Antibody Fv design against the Enterocin A immunity protein

The target is the Enterocin A immunity protein of Streptococcus parauberis: MEKARQDIYKQITLAFNNPDTRNNSQLSSYLLAASNELIKNKNPILVAQQLNYQVDHYLALNDLQLPDSFVALKKLLSRFSD

The starting Fv, with heavy (HC) and light (LC) chains each numbered sequentially: VH: QVQLQQSGAELARPGASVKLSCKATGYTFTGYFMQWVKQRPGQGMEWIGAIAPKYDLTRYTQKFKGKATLTADKSSSTAFMQLRSLASEDSAVYYCARRDPRNRKSLFAYWGQGTTLTVSS VL: QAVVTQESALTTSPGETVTLTCRSSTGAVTGDGFLNWVQEKPDHLFTGLIGGTSNRLPGVPARFSGSLIGDKAALTITGAQTEDEAIYFCALLYRGNWVFGGGTKLTVL

Predicted structure:
């Protein structure tokens, strides 16, 4: 669980620090909410699952247009889609 | 004109695997999800999952995790679905579908002709 | 787990107006939700009709329109034609998964 928190937080930070993700207001707002939940010591598996659902919904609406810097995070999140 | 051409009918034995294909022509293959749908007589329509070819990102309904594997070959504009551990309930017609480029909410605008899979003992 | 419910069968006549409905077990179908209407004609010929609440796809006849009526999505055929005899499916997006209704068989006599 602590390794999952560290991995998720690292990938959120990497995505958010890149302009192509940060300039996407919807995706960046999801990342900020998820980061806040991790800081508040919420269950990182549940945080990842919620974020994964939000990103899947975004992809359905946006023609698979995902910032390149977000892709590594999305692949990590897909491992928690159970 | 947008066209989805699916592979031909398959006859398989229980326990085998098959790989179905869906070739897209008429617009950009990598720009949209490819959807996969199962139709059994009298059972209606079941969404299996989708693949984003640009990133090789997949999503599956829970029922089809472990049963179906979605892949794509960008160079041939072809999506594939592999079904493993075949059983009688896998006998169905399988479709691929894609959105219209001009309507962001039209995820099932264009359909392939379907591939009939028969699993016989 | 979401269930999408449609009328199993409806009968109409050429020139009449008919409305097909689509209901979600998870609550009202909203204007912001994903909704697709799809037509199946004989020999597994599938064609998308409506994406979103009301956006008719290119090449779809103007007699087809989509709307929300109460808590349901609706597909209306204004002035039905004999070639509209088909099975009509709706699909809704629920938590990243598409869920199809059971389909409505429309008979045009």
């Amino acid at each position: 669980m602590e390794k999952a928190r560290q991995d998720i937080y690292k990938q959120i930070t990497l995505a958010f620090n890149n302009p192509d993700t940060r300039n996407n207001s919807q995706l960046s707002s999801y990342l900020l909410a998820a980061s806040n939940e991790l800081i508040k010591n919420k269950n990182p598996i549940l945080v990842a699952q919620q974020l994964n659902y939000q990103v899947d919904h975004y992809l359905a609406l946006n023609d698979l247009q995902l910032p390149d810097s977000f892709v590594a995070l999305k692949k990590l999140l897909s491992r928690f889609s159970d | 004109q947008v066209q989805l051409q699916q592979s031909g009918a398959e006859l398989a034995r229980p326990g085998a695997s098959v790989k179905l294909s869906c070739k897209a022509t008429g617009y950009t293959f990598t720009g949209y999800f490819m959807q996969w749908v199962k139709q059994r007589p009298g059972q209606g329509m079941e969404w299996i999952g989708a693949i984003a070819p640009k990133y090789d990102l997949t999503r599956y309904t829970q029922k089809f995790k472990g049963k179906a594997t979605l892949t794509a070959d960008k160079s041939s504009s072809t999506a594939f679905m592999q079904l493993r551990s075949l059983a009688s309930e896998d006998s169905a017609v399988y479709y691929c579908a894609r959105r219209d480029p001009r309507n962001r909410k039209s995820l099932f605008a264009y359909w392939g002709q379907g591939t009939t899979l028969t699993v016989s003992s | 787990q979401a269930v999408v419910t449609q009328e199993s069968a409806l009968t109409t006549s050429p020139g009449e107006t008919v409305t097909l409905t689509c209901r979600s077990s998870t609550g009202a179908v909203t204007g912001d939700g994903f909704l697709n209407w799809v037509q199946e004609k004989p020999d597994h010929l599938f064609t998308g009709l409506i994406g979103g609440t009301s956006n008719r796809l290119p090449g779809v006849p103007a007699r087809f329109s989509g709307s929300l009526i109460g808590d349901k999505a609706a597909l209306t055929i204004t002035g039905a034609q004999t070639e509209d005899e088909a099975i009509y499916f709706c699909a809704l997006l629920y938590r990243g998964n598409w869920v199809f209704g059971g389909g409505t068989k429309l008979t045009v006599l």

Nothing here is tested at the bench; all structures and effects on binding are model predictions.

Step 1. HC L57E + HC R104W: predicted binding is down against the starting design. The edits put an acid in CDR-H2 and trade a CDR-H3 cation for a large aromatic. Neither design can be placed reliably on the target, so contacts offer no explanation. The starting design remains the reference.

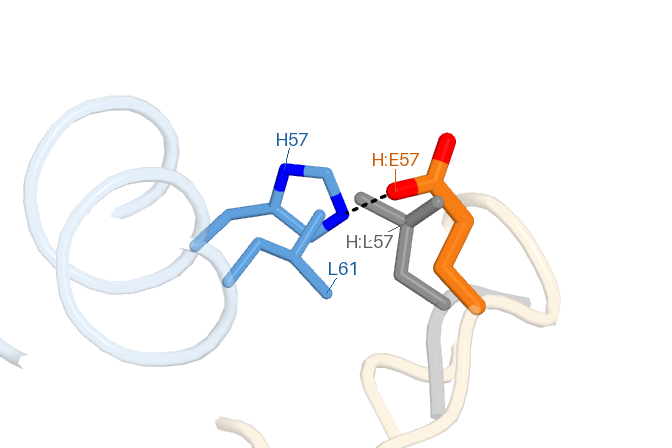
HC L57E near target H57 and L61, with the old binder laid onto the new pose, the old side chain gray, the new one orange and target residues blue. Only one of the repeated predictions is pictured each time, with dashes for its possible hydrogen bonds; the text follows the consensus of the predictions, so the two can differ.

Step 2. HC F33A + HC Y55L + LC L93I scores as beneficial for predicted binding and becomes the reference. A credible pose now appears. In CDR-H1, HC A33 lies against target loop residues D63 and L64, hydrogen bonding to D63 through its own backbone. HC L55 in CDR-H2 meets target V71, and LC I93 in CDR-L3 rests on target A60 and L61. Smaller side chains may let the loop approach, but the edits cannot be credited separately.

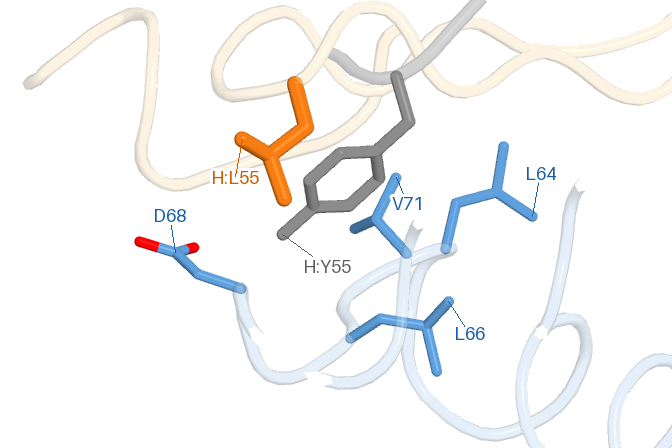
HC Y55L with target L64, L66, D68 and V71.

Step 3. Given HC A33F + LC I93L, the variant is expected to fall far short of the reference. The reversions leave no reliable pose, so HC Y55L alone is not enough. Phenylalanine plausibly crowds the backbone approach to target D63, though the change in branching at LC 93 could also matter. The reference stands.

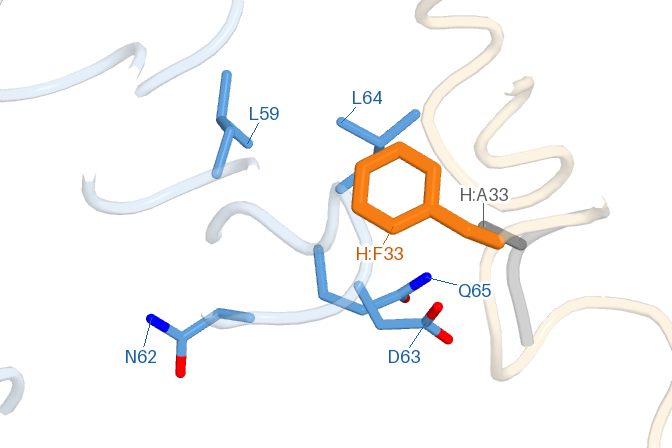
HC A33F beside target N62, D63, L64 and Q65, with the variant laid onto the earlier design's pose.

Step 4. Introducing HC A50L + HC R59S sharply lowers predicted affinity, and the pair is dropped. In the reference's CDR-H2, HC A50 grazes target L64, while HC R59 lies against L64 and forms a salt bridge with target D56. The variant has no dependable pose. Serine is probably too short to cover this patch, and leucine may not fit where alanine sits.

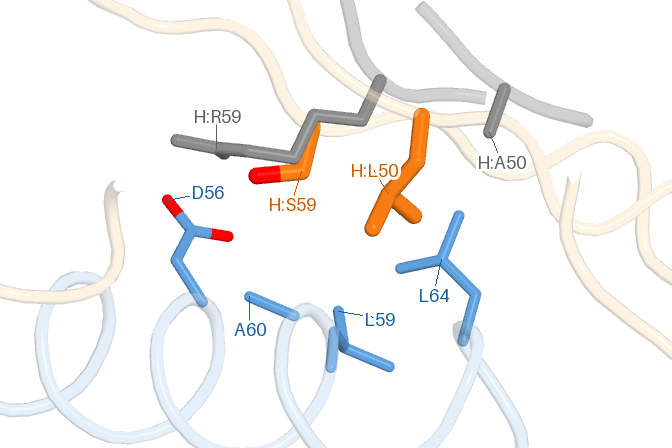
HC R59S and HC A50L with target D56, L59, A60 and L64.

Step 5. The modelled interaction of HC I51T + HC L57V keeps about the strength of the reference. HC 51 only brushes target L64 as either residue, and HC 57 exchanges contact with target L66 for target L59. Valine apparently swaps one hydrophobic contact for a similar one. Neither edit is kept.

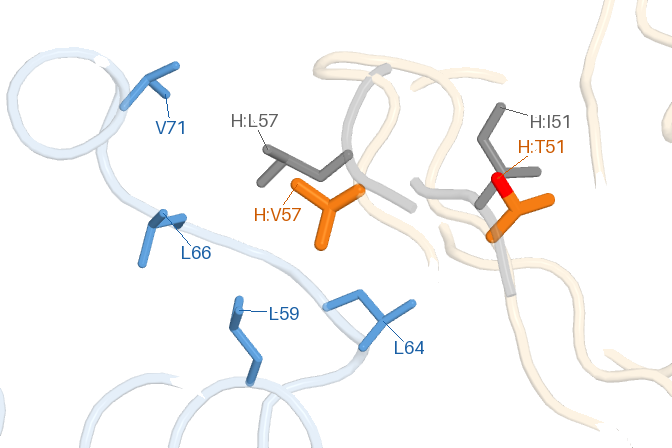
HC L57V and HC I51T with target L59, L64, L66 and V71.

Step 6. With HC L55Q + LC G96A in place, predicted binding rises greatly, making this the reference. HC L55 offered only nonpolar contact with target V71. Glutamine keeps that, adds contact with target L66, and hydrogen bonds to the L66 backbone and to target D68. A long side chain with an amide tip seems well suited to this mix of hydrophobic and polar groups. In CDR-L3, LC G96 hardly reached target A60, whereas alanine sits against target D56, so both edits may contribute.

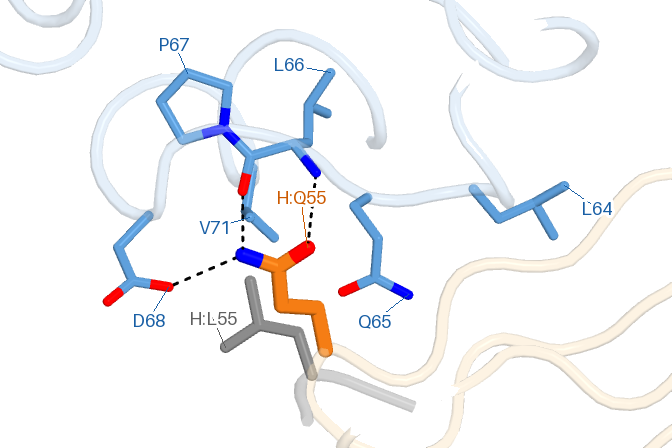
HC L55Q with target L64, Q65, L66, P67, D68 and V71.

Step 7. HC R99D + LC F34L: predicted binding is far down, and the reference holds. HC R99 in CDR-H3 lies along target D63 and forms a salt bridge with it; aspartate puts a like charge there instead. The hydrogen bonds from the HC A33 backbone to D63 and from HC R104 to the target L61 backbone also go, although HC A33 picks up target L64. LC 34 in CDR-L1 still contacts L61, which leaves repulsion as the likelier cause.

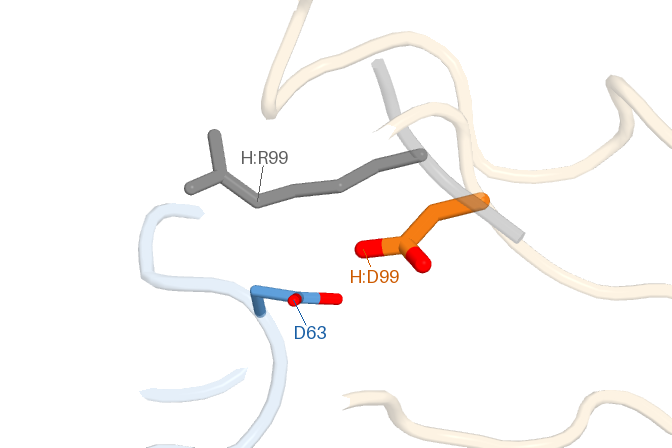
HC R99D with target D63.

Step 8. HC R59F + LC A96V scores as inconsequential for predicted binding and is not retained. HC F59 lies against target D56, without arginine's salt bridge or its contact with target L64. LC V96 spreads from D56 to target Y53 and H57 on the same helix. Either the added packing offsets the loss, or the salt bridge contributes little.

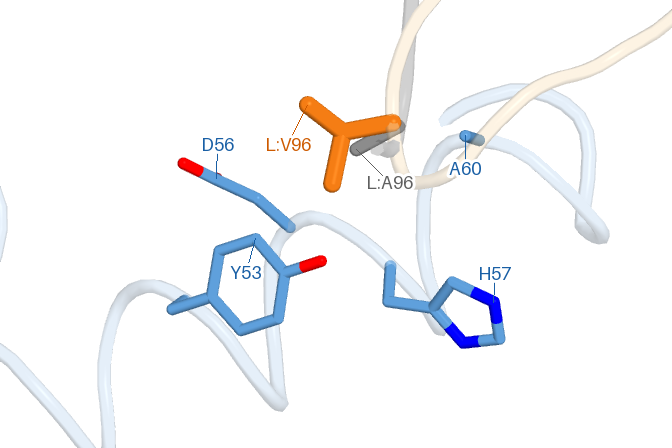
LC A96V with target Y53, D56, H57 and A60.

Step 9. Given HC A33D + LC R95P, binding is expected to fall well below the reference, which stays. HC D33 contacts target L64 but loses alanine's packing and backbone hydrogen bond with target D63, plausibly because the acids repel. LC P95 presses on target Y53, which arginine only skimmed, but may also distort CDR-L3. HC A50 leaves target L64, LC I93 leaves target A60, and HC L57 reaches target K75, suggesting a shifted pose.

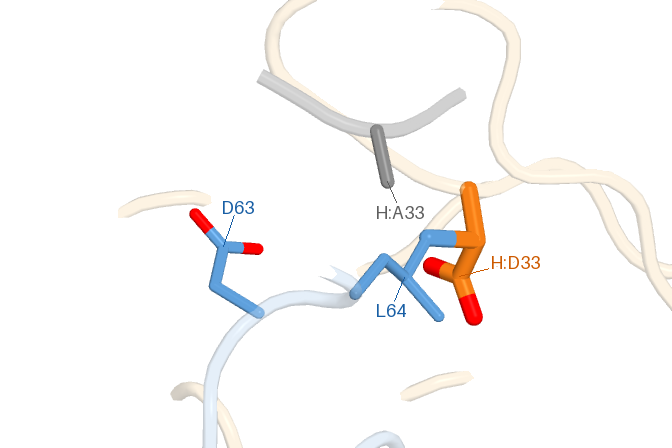
HC A33D with target D63 and L64.

Step 10. Introducing HC Y32H + LC F34R leaves predicted affinity about the same, so the reference is unchanged. HC 32 stays marginal to target D63 and Q65. LC R34 contacts target L61 as phenylalanine did, perhaps through its aliphatic stem. HC L107 gains contact with D63, while HC R59 leaves target L64, HC R104 loses its bond to L61, and the HC R99 salt bridge disappears. Losing that bridge thus seems more tolerable than reversing the charge.

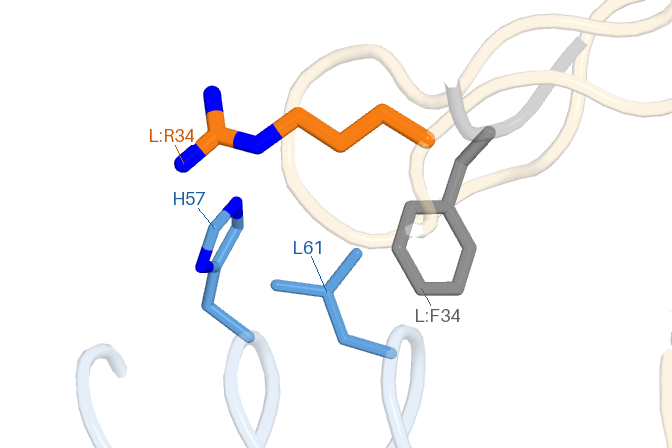
LC F34R with target H57 and L61.

Step 11. The interaction of HC K54W + HC L107Y is modelled as about equal to the reference, and the pair is set aside. HC K54 scarcely met target D68; tryptophan lies on target L64 and Q65. In CDR-H3, HC L107 only grazed target A60 and D63; tyrosine rests on D63 and hydrogen bonds to the target backbone at L61 and D63. HC A33 gains L64, but HC R59 loses it and the HC R104 bond goes, so gains and losses may cancel.

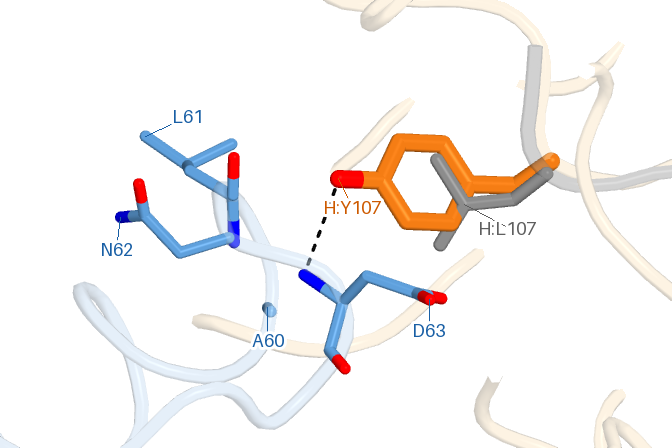
HC L107Y with target A60, L61, N62 and D63.

Step 12. With HC R59W + LC A96L in place, predicted binding falls steeply, and the reference stays. HC W59 covers target D56, A60 and L64 without the salt bridge. LC L96 moves from D56 to target H57, A60 and L61, while HC A50 loses L64 and LC I93 loses A60. Since phenylalanine and valine are tolerated here in step 8, the larger pair probably overfills the space beside the helix.

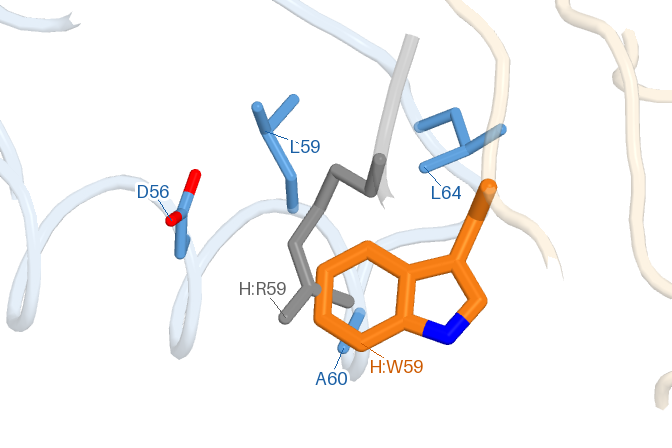
HC R59W with target D56, L59, A60 and L64.

Step 13. HC Q35H + HC A52N + HC L57F: predicted binding is flat, and none is carried forward. HC H35 hydrogen bonds to target D63, which glutamine hardly reached. HC N52 keeps alanine's contact with target L64 and bonds to its backbone. HC F57 extends from target L66 to L59, V71, K74 and K75. HC G31 gains a backbone bond to target Q65 and HC A33 meets L64, while the HC R104 bond goes. The contacts do not explain why this richer interface brings no gain.

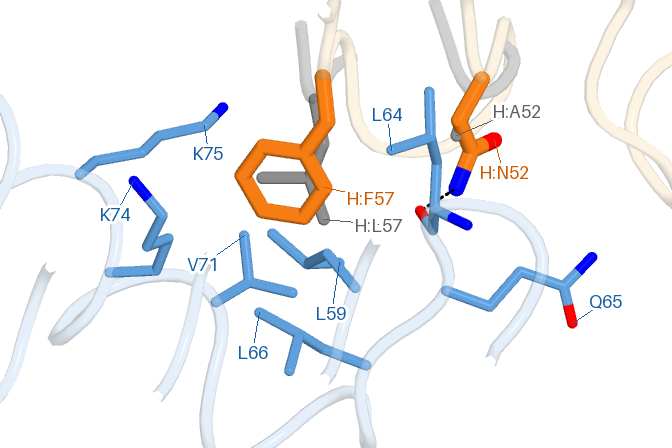
HC L57F and HC A52N with target L59, L64, Q65, L66, V71, K74 and K75.

Step 14. HC A33S + HC Q55N scores as detrimental to predicted binding and is dropped. HC S33 keeps alanine's contacts with target D63 and adds a side-chain hydrogen bond. HC N55 retains only target V71, losing glutamine's hold on target L66 and D68, and the HC R104 bond also goes. Asparagine has the same amide but is a methylene shorter, so lost reach is the likely cause.

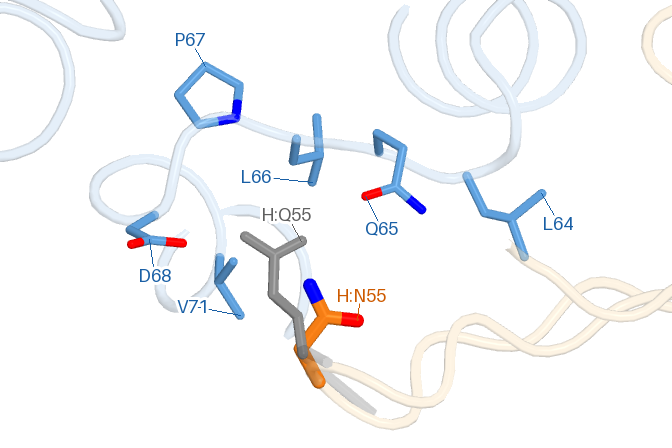
HC Q55N with target L64, Q65, L66, P67, D68 and V71.

Step 15. Given HC A52G + HC L107Y, the variant is expected to surpass the reference and replaces it. HC G52 gives up most of alanine's contact with target L64. HC Y107, unlike the peripheral leucine, rests on target D63 and hydrogen bonds to the target backbone at A60, L61, N62 and D63, where the helix ends. HC G31 gains its backbone bond to target Q65 and HC A33 meets L64, while HC A50 and HC R59 leave L64 and the HC R104 bond goes. Tyrosine brings no net gain in step 11, so glycine may help it seat, or HC K54W may have masked a benefit.

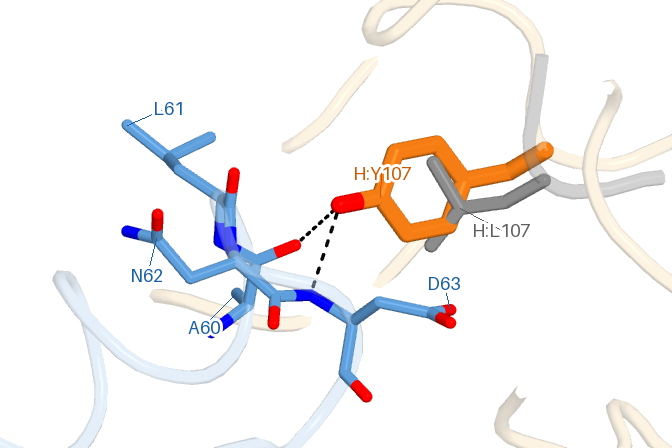
HC L107Y with target A60, L61, N62 and D63.

The best design overall is that of step 15, predicted to bind far better than the start, with a confidently modelled interface. It carries HC F33A + HC A52G + HC Y55Q + HC L107Y + LC L93I + LC G96A: VH: QVQLQQSGAELARPGASVKLSCKATGYTFTGYAMQWVKQRPGQGMEWIGAIGPKQDLTRYTQKFKGKATLTADKSSSTAFMQLRSLASEDSAVYYCARRDPRNRKSYFAYWGQGTTLTVSS VL: QAVVTQESALTTSPGETVTLTCRSSTGAVTGDGFLNWVQEKPDHLFTGLIGGTSNRLPGVPARFSGSLIGDKAALTITGAQTEDEAIYFCALIYRANWVFGGGTKLTVL

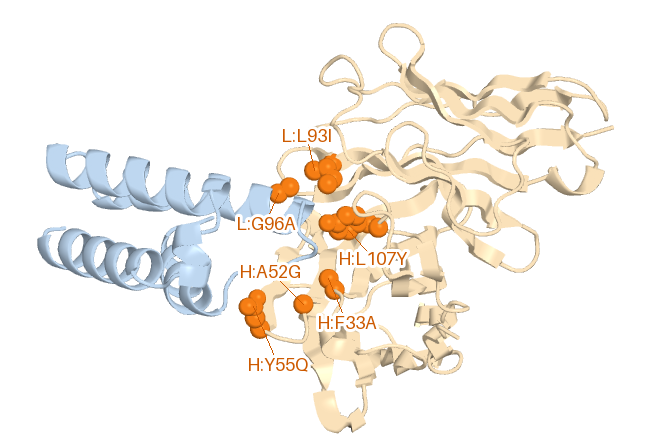
The whole final complex, with the target pale blue, the binder pale orange and side chains that differ from the start as orange spheres.

The predictions favor a binder that grips the target's N62 to P67 loop and its flanking helices, centered on D63. Around that aspartate they favor a small, uncharged HC 33 whose backbone can bond to it, arginine at HC 99, and tyrosine at HC 107 to engage the neighboring backbone, paired with glycine at HC 52. The HC G31 backbone holds target Q65. HC 55 appears to need glutamine's length and amide to span target L66, D68 and V71, with a hydrophobic HC 57 alongside.

On the helix before the loop, the favored arrangement sets HC R59 and a small LC 96 against target D56, and LC F34 against target L61, though these positions show some tolerance. LC I93 is worth retaining, as its effect is never separated from that of HC A33.

Because the edits come in groups, the cautions are inferences too. The predictions argue against acids near target D63, bulk at HC 33, a shortened HC 55, leucine at HC 50 with serine at HC 59, and large side chains at both HC 59 and LC 96. Extra contacts alone do not reliably improve predicted binding.